# An antibody interface on the C-terminal domain of DHAR1

A leucine exposed on a helix, with a glutamate one turn away on either side, distinguishes this site on the GST C-terminal domain of mitochondrial glutathione S-transferase DHAR1 from Arabidopsis thaliana. The binder is an antibody Fv. All structures and binding effects described here are calculated, and none is measured.

Target sequence: YPDPPLKTPAEFASVGSNIFGTFGTFLKSKDSNDGSEHALLVELEALENHLKSHDGPFIAGERVSAVDLSLAPKLYHLQVALGHFKSWSVPESFPHVHNYMKTLFSLDSFEKTKTEEKYVISGWAPKVNP

Starting design: VH: EVQLVQSGAEVKKPGESLKISCKGSGYTSSFIIIGWVRQMPGKGLEWMGIILIRFSDTRYSPSFQGQVTISADKSITTAYLQWSSLKASDTAMYYCARSESYSTPSKLNLWGQGTLVTVSS VL: DIVMTQTPLSSPVTLGQPASISCRSSQSLLSGDGNTYLSWLQQRPGQPPRLLIYEVSNRFSGVPDRFSGSGAGTDFTLKISRVEAEDVGVYYCMQNLQDPKTFGGGTKVEIK

In silico complex, binder last:
Amino acid sequence: YPDPPLKTPAEFASVGSNIFGTFGTFLKSKDSNDGSEHALLVELEALENHLKSHDGPFIAGERVSAVDLSLAPKLYHLQVALGHFKSWSVPESFPHVHNYMKTLFSLDSFEKTKTEEKYVISGWAPKVNP
Amino acid sequence: EVQLVQSGAEVKKPGESLKISCKGSGYTSSFIIIGWVRQMPGKGLEWMGIILIRFSDTRYSPSFQGQVTISADKSITTAYLQWSSLKASDTAMYYCARSESYSTPSKLNLWGQGTLVTVSS
Amino acid sequence: DIVMTQTPLSSPVTLGQPASISCRSSQSLLSGDGNTYLSWLQQRPGQPPRLLIYEVSNRFSGVPDRFSGSGAGTDFTLKISRVEAEDVGVYYCMQNLQDPKTFGGGTKVEIK
């Protein structure tokens, strides 16, 4: 049996917590000058800095914990939806975020349960273009 | 008043290096995005690439990837365009422009005065 | 790469008369987000370019209302309702939907 995921230490529990909200605001934005892209980039920078300054590959260390399981579907939706609706991807200046996403999306448990990209896109379409 | 001031005109020989600058002033935001545009003599405009100064994050047009280096010094709100080895075909006017967006620079609402680079033997 | 084709190459216009500039893209500039990413720039002689119109039809601040943009999909138009002497220069369309960002070849407006 796979081990249950570790409880995330309190000091790391909020890492990346604003990414999904800022992603959603940017995704739905119709005004390139409303600061929504900048807000998302600031949150991704914070994740990049955490991953750079801590031993990984996961937020709290070598093993998956609750914060990683929370971030995995959110970062997947971000990648797929921003790629499709905004032709946008995480900046190459955030290599630790890129590696983290690659690691999360390669987990067997995530791969077996992830929503197909087409359904991610069709789910967001009414919110982007109501 | 927000301004982009570019470094002065340059006369160079093939094979020499060059770094030209685009300095912003009057900004109240740390989110500063600069695009570079080439205009060859008597020709139209060509997009070279873009930099988000805060992160030194760059994206290049494919025809300029590996041909130039776009960089920044965020402490002085300055973007740079650099060649390690100039060619005669690099003779052009080079503009910097401020963008509102890193992904879709549709407004390009502020332009530098241009830097004329002449490369001849 | 999205190819941007402008016509005419040159537009000599009598002062006070209208001018119309066409821009065609090799593929739709409509984004998945519902915006169409087409801009118009003006370059007066000896000057850097300046923004006139963004996202097809939005005049940038300080641009006179004699400039208007229209179009959809792959076909776009910039109109100057009454050409003034200060309107002499080269006009460029630009797509910023996808990389590399690309410009039309330019249309020279001049007084005849």
């Amino acid at each position: 049996y796979p081990d249950p995921p570790l409880k995330t230490p309190a000091e790391f529990a909020s890492v990346g917590s604003n990414i999904f909200g800022t992603f959603g605001t940017f995704l739905k934005s119709k005004d390139s000058n409303d600061g929504s892209e900048h807000a998302l980039l600031v949150e991704l920078e914070a994740l990049e800095n955490h991953l750079k300054s801590h031993d990984g590959p996961f937020i709290a260390g070598e093993r998956v914990s609750a914060v990683d399981l929370s971030l995995a579907p959110k970062l997947y939706h971000l990648q797929v939806a921003l790629g499709h609706f905004k032709s946008w991807s995480v900046p190459e200046s955030f290599p630790h975020v890129h590696n983290y996403m690659k690691t999360l999306f390669s987990l067997d448990s995530f791969e077996k349960t992830k929503t197909e990209e087409k359904y991610v896109i069709s789910g967001w379409a009414p919110k982007v273009n109501p | 008043e927000v301004q982009l001031v570019q470094s002065g005109a340059e006369v160079k020989k093939p094979g020499e290096s060059l770094k030209i600058s685009c300095k912003g002033s009057g900004y109240t935001s740390s989110f500063i995005i600069i695009g570079w545009v080439r205009q060859m003599p008597g020709k139209g405009l060509e997009w070279m690439g873009i930099i988000l100064i805060r992160f030194s994050d760059t994206r290049y047009s494919p025809s300029f990837q590996g041909q130039v280096t776009i960089s920044a010094d965020k402490s002085i709100t300055t973007a740079y365009l650099q060649w390690s080895s100039l060619k005669a075909s690099d003779t052009a006017m080079y503009y910097c422009a401020r963008s509102e967006s890193y992904s879709t620079p549709s407004k390009l609402n502020l332009w530098g005065q241009g830097t004329l680079v002449t490369v001849s033997s | 790469d999205i190819v941007m084709t402008q016509t005419p190459l040159s537009s000599p216009v009598t002062l006070g008369q209208p001018a119309s500039i066409s821009c065609r893209s090799s593929q739709s500039l409509l984004s998945g987000d519902g915006n169409t990413y087409l801009s118009w720039l003006q370059q007066r002689p000896g000057q850097p370019p300046r923004l006139l119109i963004y996202e097809v039809s939005n005049r940038f601040s300080g641009v006179p209302d004699r400039f208007s943009g229209s179009g959809a999909g792959t076909d776009f138009t910039l109109k100057i309702s009454r050409v003034e002497a200060e309107d002499v220069g080269v006009y460029y369309c630009m797509q910023n939907l996808q990389d590399p960002k690309t410009f039309g070849g330019g249309t020279k407006v001049e007084i005849k």

Numbering is sequential along each chain. Binder residues are marked heavy or light, and unmarked residues belong to the target.

In the starting model, heavy F31 and heavy F55 lie against that leucine, L41. Of the glutamates, E37 accepts hydrogen bonds from CDR-H3 and E45 forms a salt bridge with heavy R54. Heavy D57 meets the P91–S93 loop, while CDR-L1 reaches F85 and K86. Each variant is built from and compared with the working design, meaning the best one so far.

## The L41 helix and its neighboring loops

The first variant combines heavy F31Q, heavy L52I and heavy F55D. The phenylalanines share L41, the former also touching H38 and the latter E45 and F94, while heavy L52 grazes L41. The predicted effect is strongly negative, and no reliable binding geometry emerges. Polar side chains probably cover this hydrophobic patch poorly.

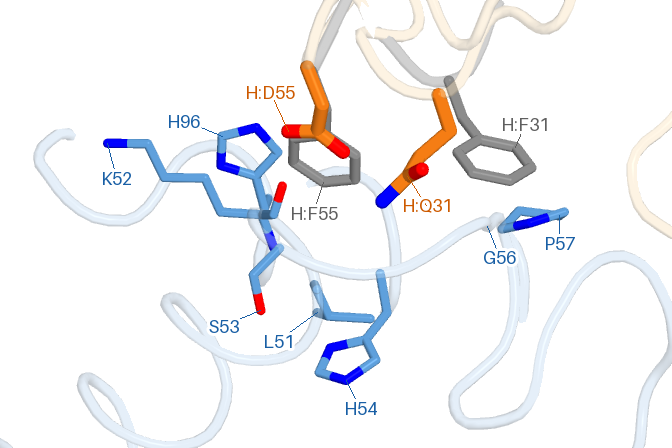
Heavy F55D and heavy F31Q, superposed near target H54, P57 and H96, with old side chains gray, new ones orange and target residues blue. Only one of the repeated predictions is pictured each time, with dashes for its possible hydrogen bonds; the description keeps to bonds found in a majority of the models.

Heavy F55Y adds a hydroxyl to the ring beside L41, and heavy D57H replaces the aspartate that hydrogen-bonds to E92 and S93. The modelled interface deteriorates. The Fv sits differently, with the tyrosine bonding to E45 and the histidine to E37 and W88. Losing a carboxylate suited to the loop's backbone amides may permit the shift.

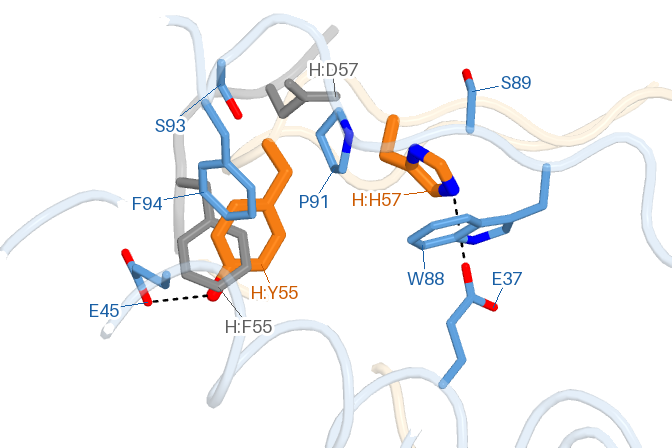
Heavy F55Y and heavy D57H among target E37, E45, W88 and P91.

Next come heavy S101K and light D33W. The serine hydrogen-bonds to E37, while the aspartate pairs with K86 and bonds through its backbone to K30 and F85. The calculation strongly disfavors the variant and cannot place the Fv with confidence. Although lysine could complement E37, both new side chains may be too bulky.

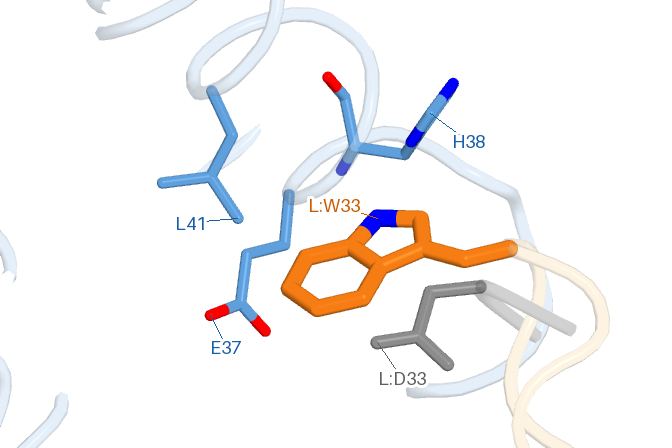
Light D33W, with the old binder superposed, near target E37, H38 and L41.

Heavy F31H alters the ring against H38 and L41, while light G34T and light L97Y replace residues that brush N129 and S87, respectively. The combination is expected to reduce affinity. In a changed orientation, the tyrosine reaches D31 and S32, but neither histidine nor threonine holds a contact. The new interactions apparently fail to repay the lost helix packing.

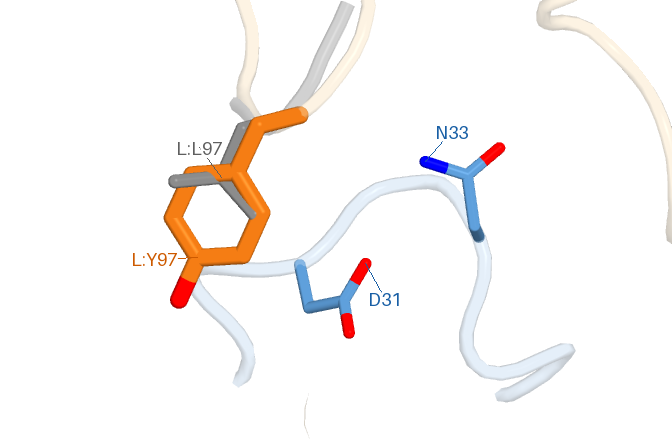
Light L97Y, with the old binder superposed, beside target D31 and N33.

Heavy D57E lengthens the acid at the P91–S93 loop. It comes with heavy S106G, at a position without lasting contact, and light N35R, at one that skims K30. The predicted effect is large and negative. With no dependable model of the complex, the cause is uncertain, though a displaced carboxylate or a looser CDR-H3 could contribute.

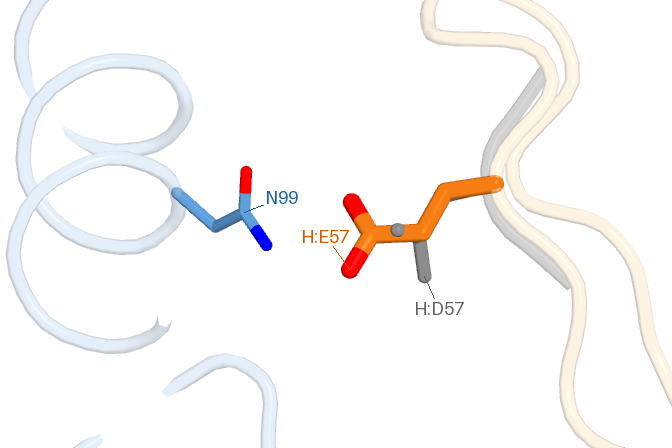
Heavy D57E, with the old binder superposed, near target N99.

## The H84–S87 segment and CDR-H3

Heavy F31T, heavy P105N and light S31H span both sides of the site. The phenylalanine rests on H38 and L41, the proline has no persistent partner, and the serine bonds to the F85 backbone. The modelled interface improves greatly, and this becomes the working design. The threonine bonds to the H38 backbone, the asparagine lies against S87, and the histidine hydrogen-bonds to S87. Heavy L52 also settles onto L41, and heavy S103 bonds to the K86 backbone. Engaging S87 from both chains plausibly helps, but no single replacement can be credited.

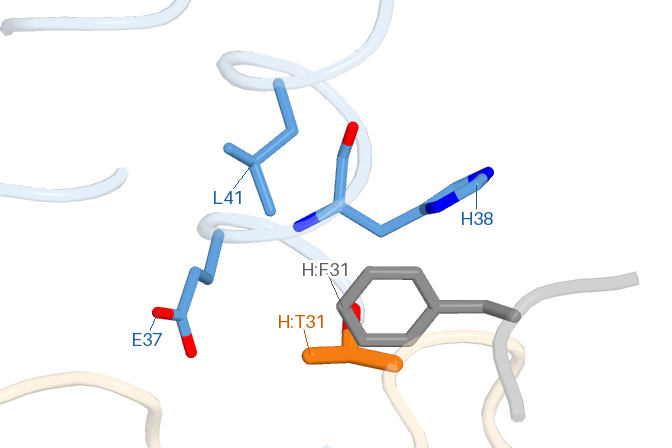
Heavy F31T beside target E37, H38 and L41.

Heavy D57H, heavy Y102R and heavy N105S change, respectively, the aspartate at the P91–S93 loop, a tyrosine whose backbone bonds to E37, and the asparagine at S87. Affinity is expected to fall sharply. The Fv repositions, with histidine again at E37 and W88, arginine paired with D31, and serine out of contact. The new salt bridge seems a poor exchange for the former anchors.

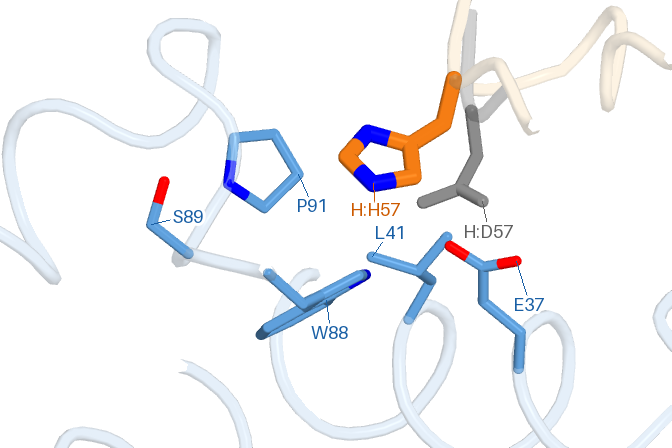
Heavy D57H, with the old binder superposed, near target E37, L41, W88 and P91.

Heavy S101V and heavy N105Y replace small polar residues beside E37 and S87. This pair is heavily disfavored by the calculation, which finds no trustworthy arrangement. Larger, more hydrophobic side chains may fit badly where CDR-H3 meets this polar surface.

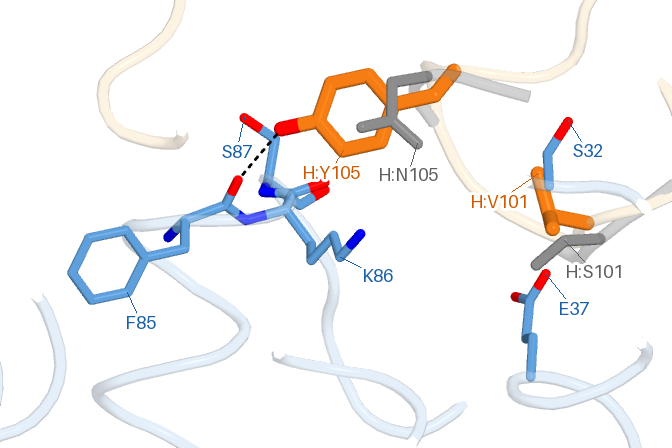
Heavy N105Y and heavy S101V, with the old binder superposed, near target E37, K86 and S87.

Heavy N109E changes a residue with no stable contact, and light D33N one that now only grazes F85 and N129. The predicted effect is positive, and both enter the working design. Light N33 lies against H84 and bonds to the F85 backbone, while heavy E109 just reaches S32. Heavy N105 gains a hydrogen bond to S87 as heavy E100 loses one to S32. An amide can donate to a backbone carbonyl where a carboxylate cannot, which may explain part of the gain.

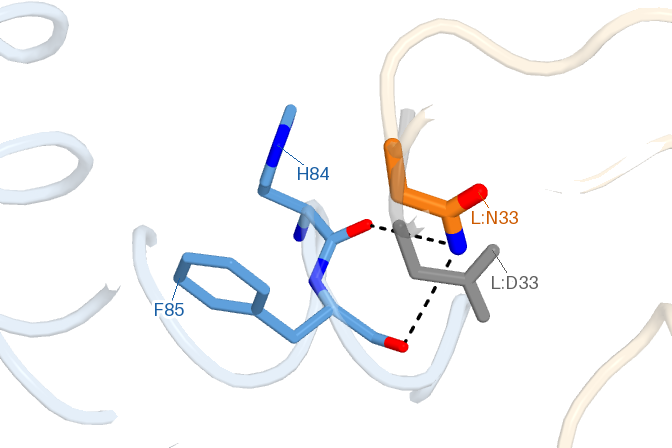
Light D33N beside target H84 and F85.

## The polar rim around H38 and S32

Heavy R54E reverses the charge of a residue that touches H38 and pairs with E45, and heavy E100H replaces one resting on S32. Predicted affinity is essentially unchanged, so the working design stands. The glutamate bonds to H38, the histidine to N33, and CDR-L1 gains bonds to H84. These may offset the loss of the salt bridge and several helix contacts.

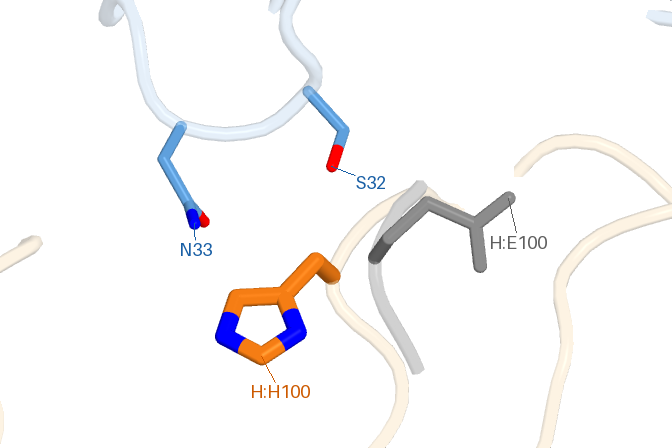
Heavy E100H beside target S32 and N33.

Another variant joins heavy T31Y, heavy D57E and light N33D, at positions bonded to the target backbone at H38, E92–S93 and F85, respectively. The modelled interface deteriorates. Tyrosine covers H38, L41 and V42 and bonds to E45, glutamate preserves the loop bonds, and aspartate touches F85 without bonding. Heavy S30, heavy L52 and heavy R54 lose packing against the helix, suggesting that the ring displaces its neighbors.

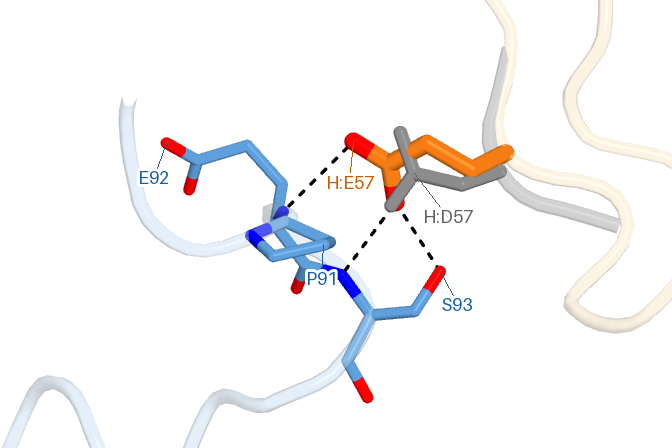
Heavy D57E at target P91, E92 and S93.

Heavy T31Y is also paired with heavy I33K, replacing the threonine bonded to H38 and an isoleucine that skims E37. The calculation disfavors the result. Lysine forms a salt bridge with E37 and tyrosine spreads along the helix, but the same neighbors lose their packing. Crowding, or the cost of desolvating the lysine, may outweigh the additions.

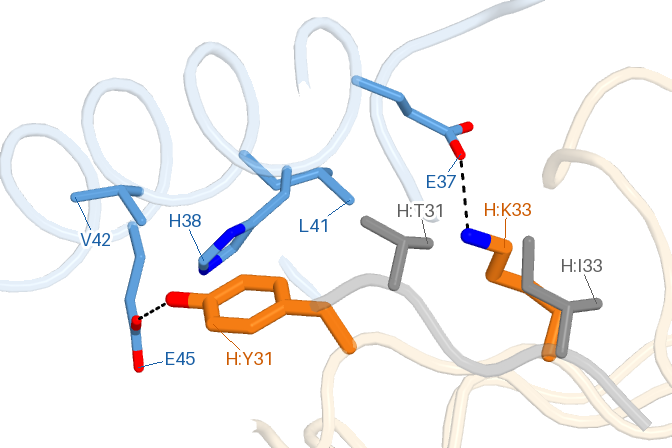
Heavy T31Y and heavy I33K along target E37, H38, L41, V42 and E45.

Heavy E100N, heavy S101H and light H31N alter residues that respectively rest on S32, lightly touch E37 and bond to S87. They are expected to reduce affinity substantially. The S87 bond survives, but the new heavy residues make only glancing contacts, and both the heavy T31 bond to H38 and the E45 salt bridge disappear. The bulk of heavy H101 may push the chain off the helix.

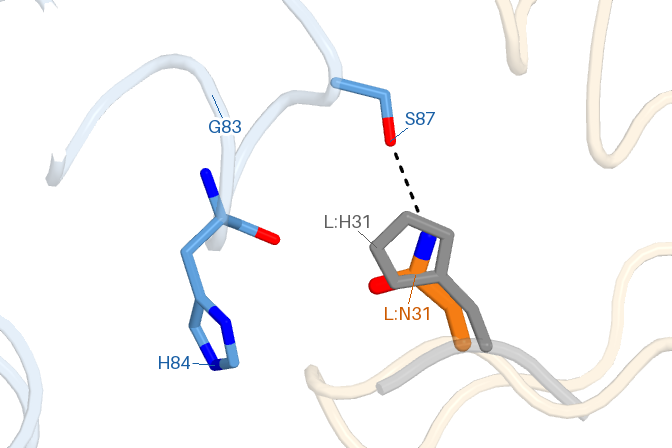
Light H31N near target G83, H84 and S87.

## The H38 and F85–S87 flanks

Light N33D removes the amide that meets H84 and F85, and light D99Y changes a residue without a regular target partner. Here the predicted effect is negative. The aspartate only brushes F85 and N129, the tyrosine finds no partner, and bonds from heavy R98 to target N33 and heavy N105 to S87 are lost. The weaker F85 contact is a plausible cause, although an indirect effect of the tyrosine remains possible.

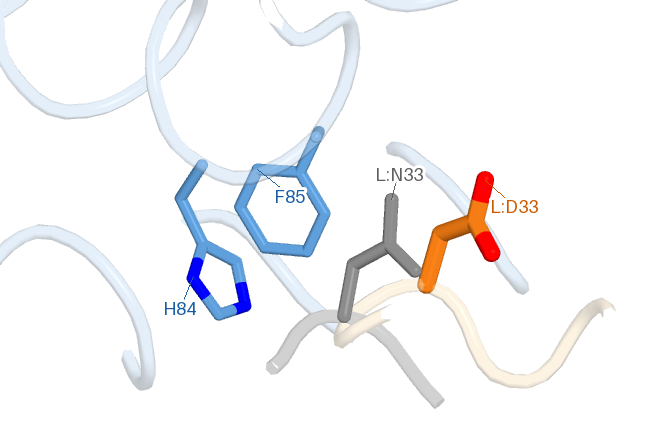
Light N33D beside target H84 and F85.

Heavy T31K and heavy N105G replace hydrogen-bonding partners of H38 and S87. The variant is strongly disfavored by the calculation, and its placement is unresolved. Disturbing both flanks while making CDR-H3 more flexible may leave too little to orient the Fv.

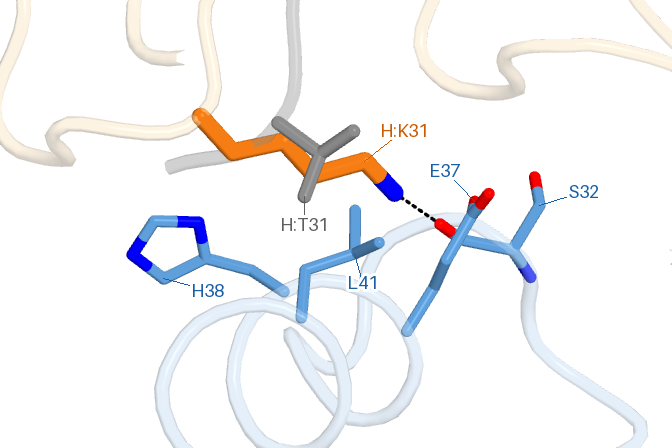
Heavy T31K with target S32, E37, H38 and L41.

Heavy T31F and heavy N105P return those same partners of H38 and S87 to their starting identities, while heavy I33T shortens the residue grazing E37. The modelled interface deteriorates markedly. Phenylalanine contacts H38 and V42, threonine holds no contact, and proline lies against K86 and S87 without the hydrogen bond. That loss, with reduced helix packing by neighboring residues, may contribute.

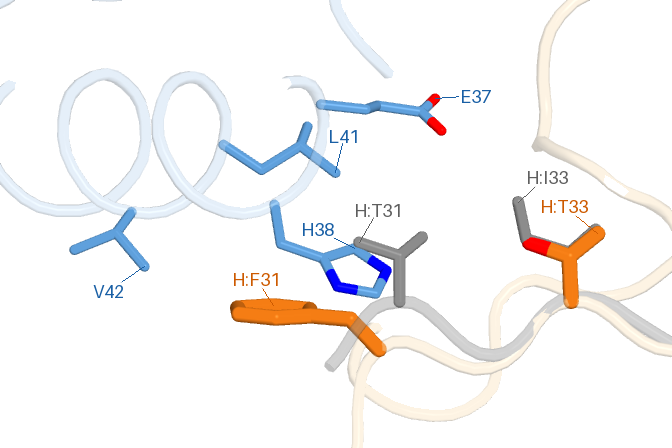
Heavy T31F and heavy I33T near target E37, H38, L41 and V42.

Heavy T31F, at the H38 contact, is next combined with heavy T104I, where threonine bonds to the S87 backbone through both main chain and side chain. The predicted effect is roughly neutral, and neither replacement is kept. The ring covers E37, H38 and L41, apparently compensating for its neighbors' lost packing, and isoleucine retains the main-chain bond. Phenylalanine alone therefore seems unlikely to explain the preceding decline.

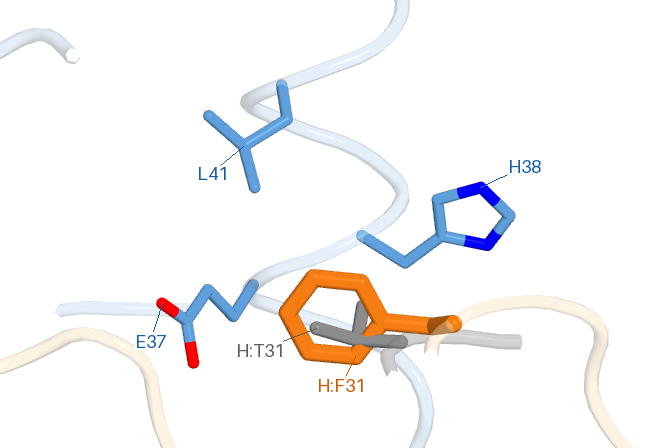
Heavy T31F against target E37, H38 and L41.

Heavy T31E, heavy T104A and light N33D replace side chains bonded to the backbones of H38, S87 and F85. Together they are expected to enhance affinity slightly, and all are carried forward. Glutamate bonds to H38 and lies along H38 and L41, while heavy R54 also bonds to H38. Alanine keeps the main-chain bond to S87, and light D33 and light H31 rest on F85. These contacts may narrowly outweigh the lost hydrogen bonds, including that from heavy N105 to S87.

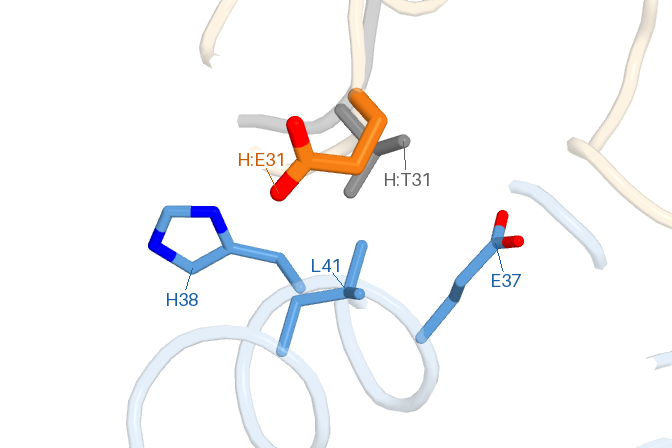
Heavy T31E beside target E37, H38 and L41.

## The interface as a whole

This last variant ranks highest overall, far above the start, and its interface is predicted with confidence. It differs from the starting design by heavy F31E, heavy T104A, heavy P105N, heavy N109E and light S31H.

Final design: VH: EVQLVQSGAEVKKPGESLKISCKGSGYTSSEIIIGWVRQMPGKGLEWMGIILIRFSDTRYSPSFQGQVTISADKSITTAYLQWSSLKASDTAMYYCARSESYSANSKLELWGQGTLVTVSS VL: DIVMTQTPLSSPVTLGQPASISCRSSQSLLHGDGNTYLSWLQQRPGQPPRLLIYEVSNRFSGVPDRFSGSGAGTDFTLKISRVEAEDVGVYYCMQNLQDPKTFGGGTKVEIK

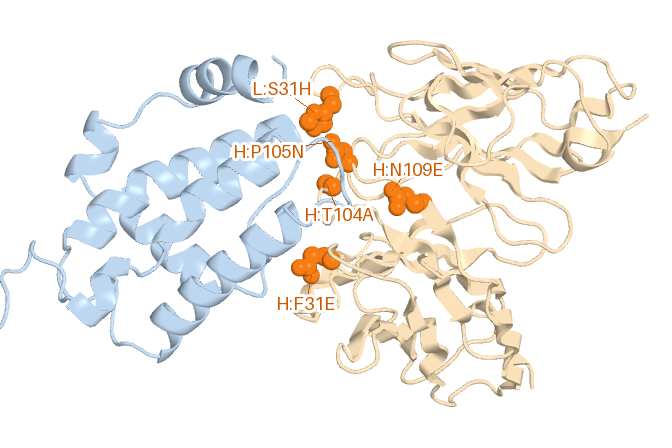
The final complex, with the target pale blue, the binder pale orange and side chains that differ from the start as orange spheres.

Because every variant carries several replacements, preferences at individual positions remain inferences. On the L41 side, the predictions favor phenylalanine at heavy 55 to cover L41 and F94, and a short carboxylate at heavy 57 to meet the E92–S93 backbone. At heavy 31 they favor threonine or glutamate bonding to H38, and they tolerate phenylalanine. Heavy R54 links H38 and E45, although its salt bridge appears exchangeable for other contacts.

On the other flank, the predictions favor asparagine at heavy 105 and histidine at light 31 around S87. Heavy 102 and heavy 104 hold E37 and S87 through their main chains, and the latter accepts varied side chains. Light 33 meets F85 with either asparagine or aspartate, depending on the accompanying replacements.

The calculation disfavors variants that enlarge heavy S101, replace heavy F55, heavy D57 or heavy N105, or put tyrosine, lysine, glutamine or histidine at heavy 31. Overall, it favors keeping L41 covered while compact polar groups bond to the surrounding backbone, and it seldom rewards a bulky addition that costs neighboring residues their contacts.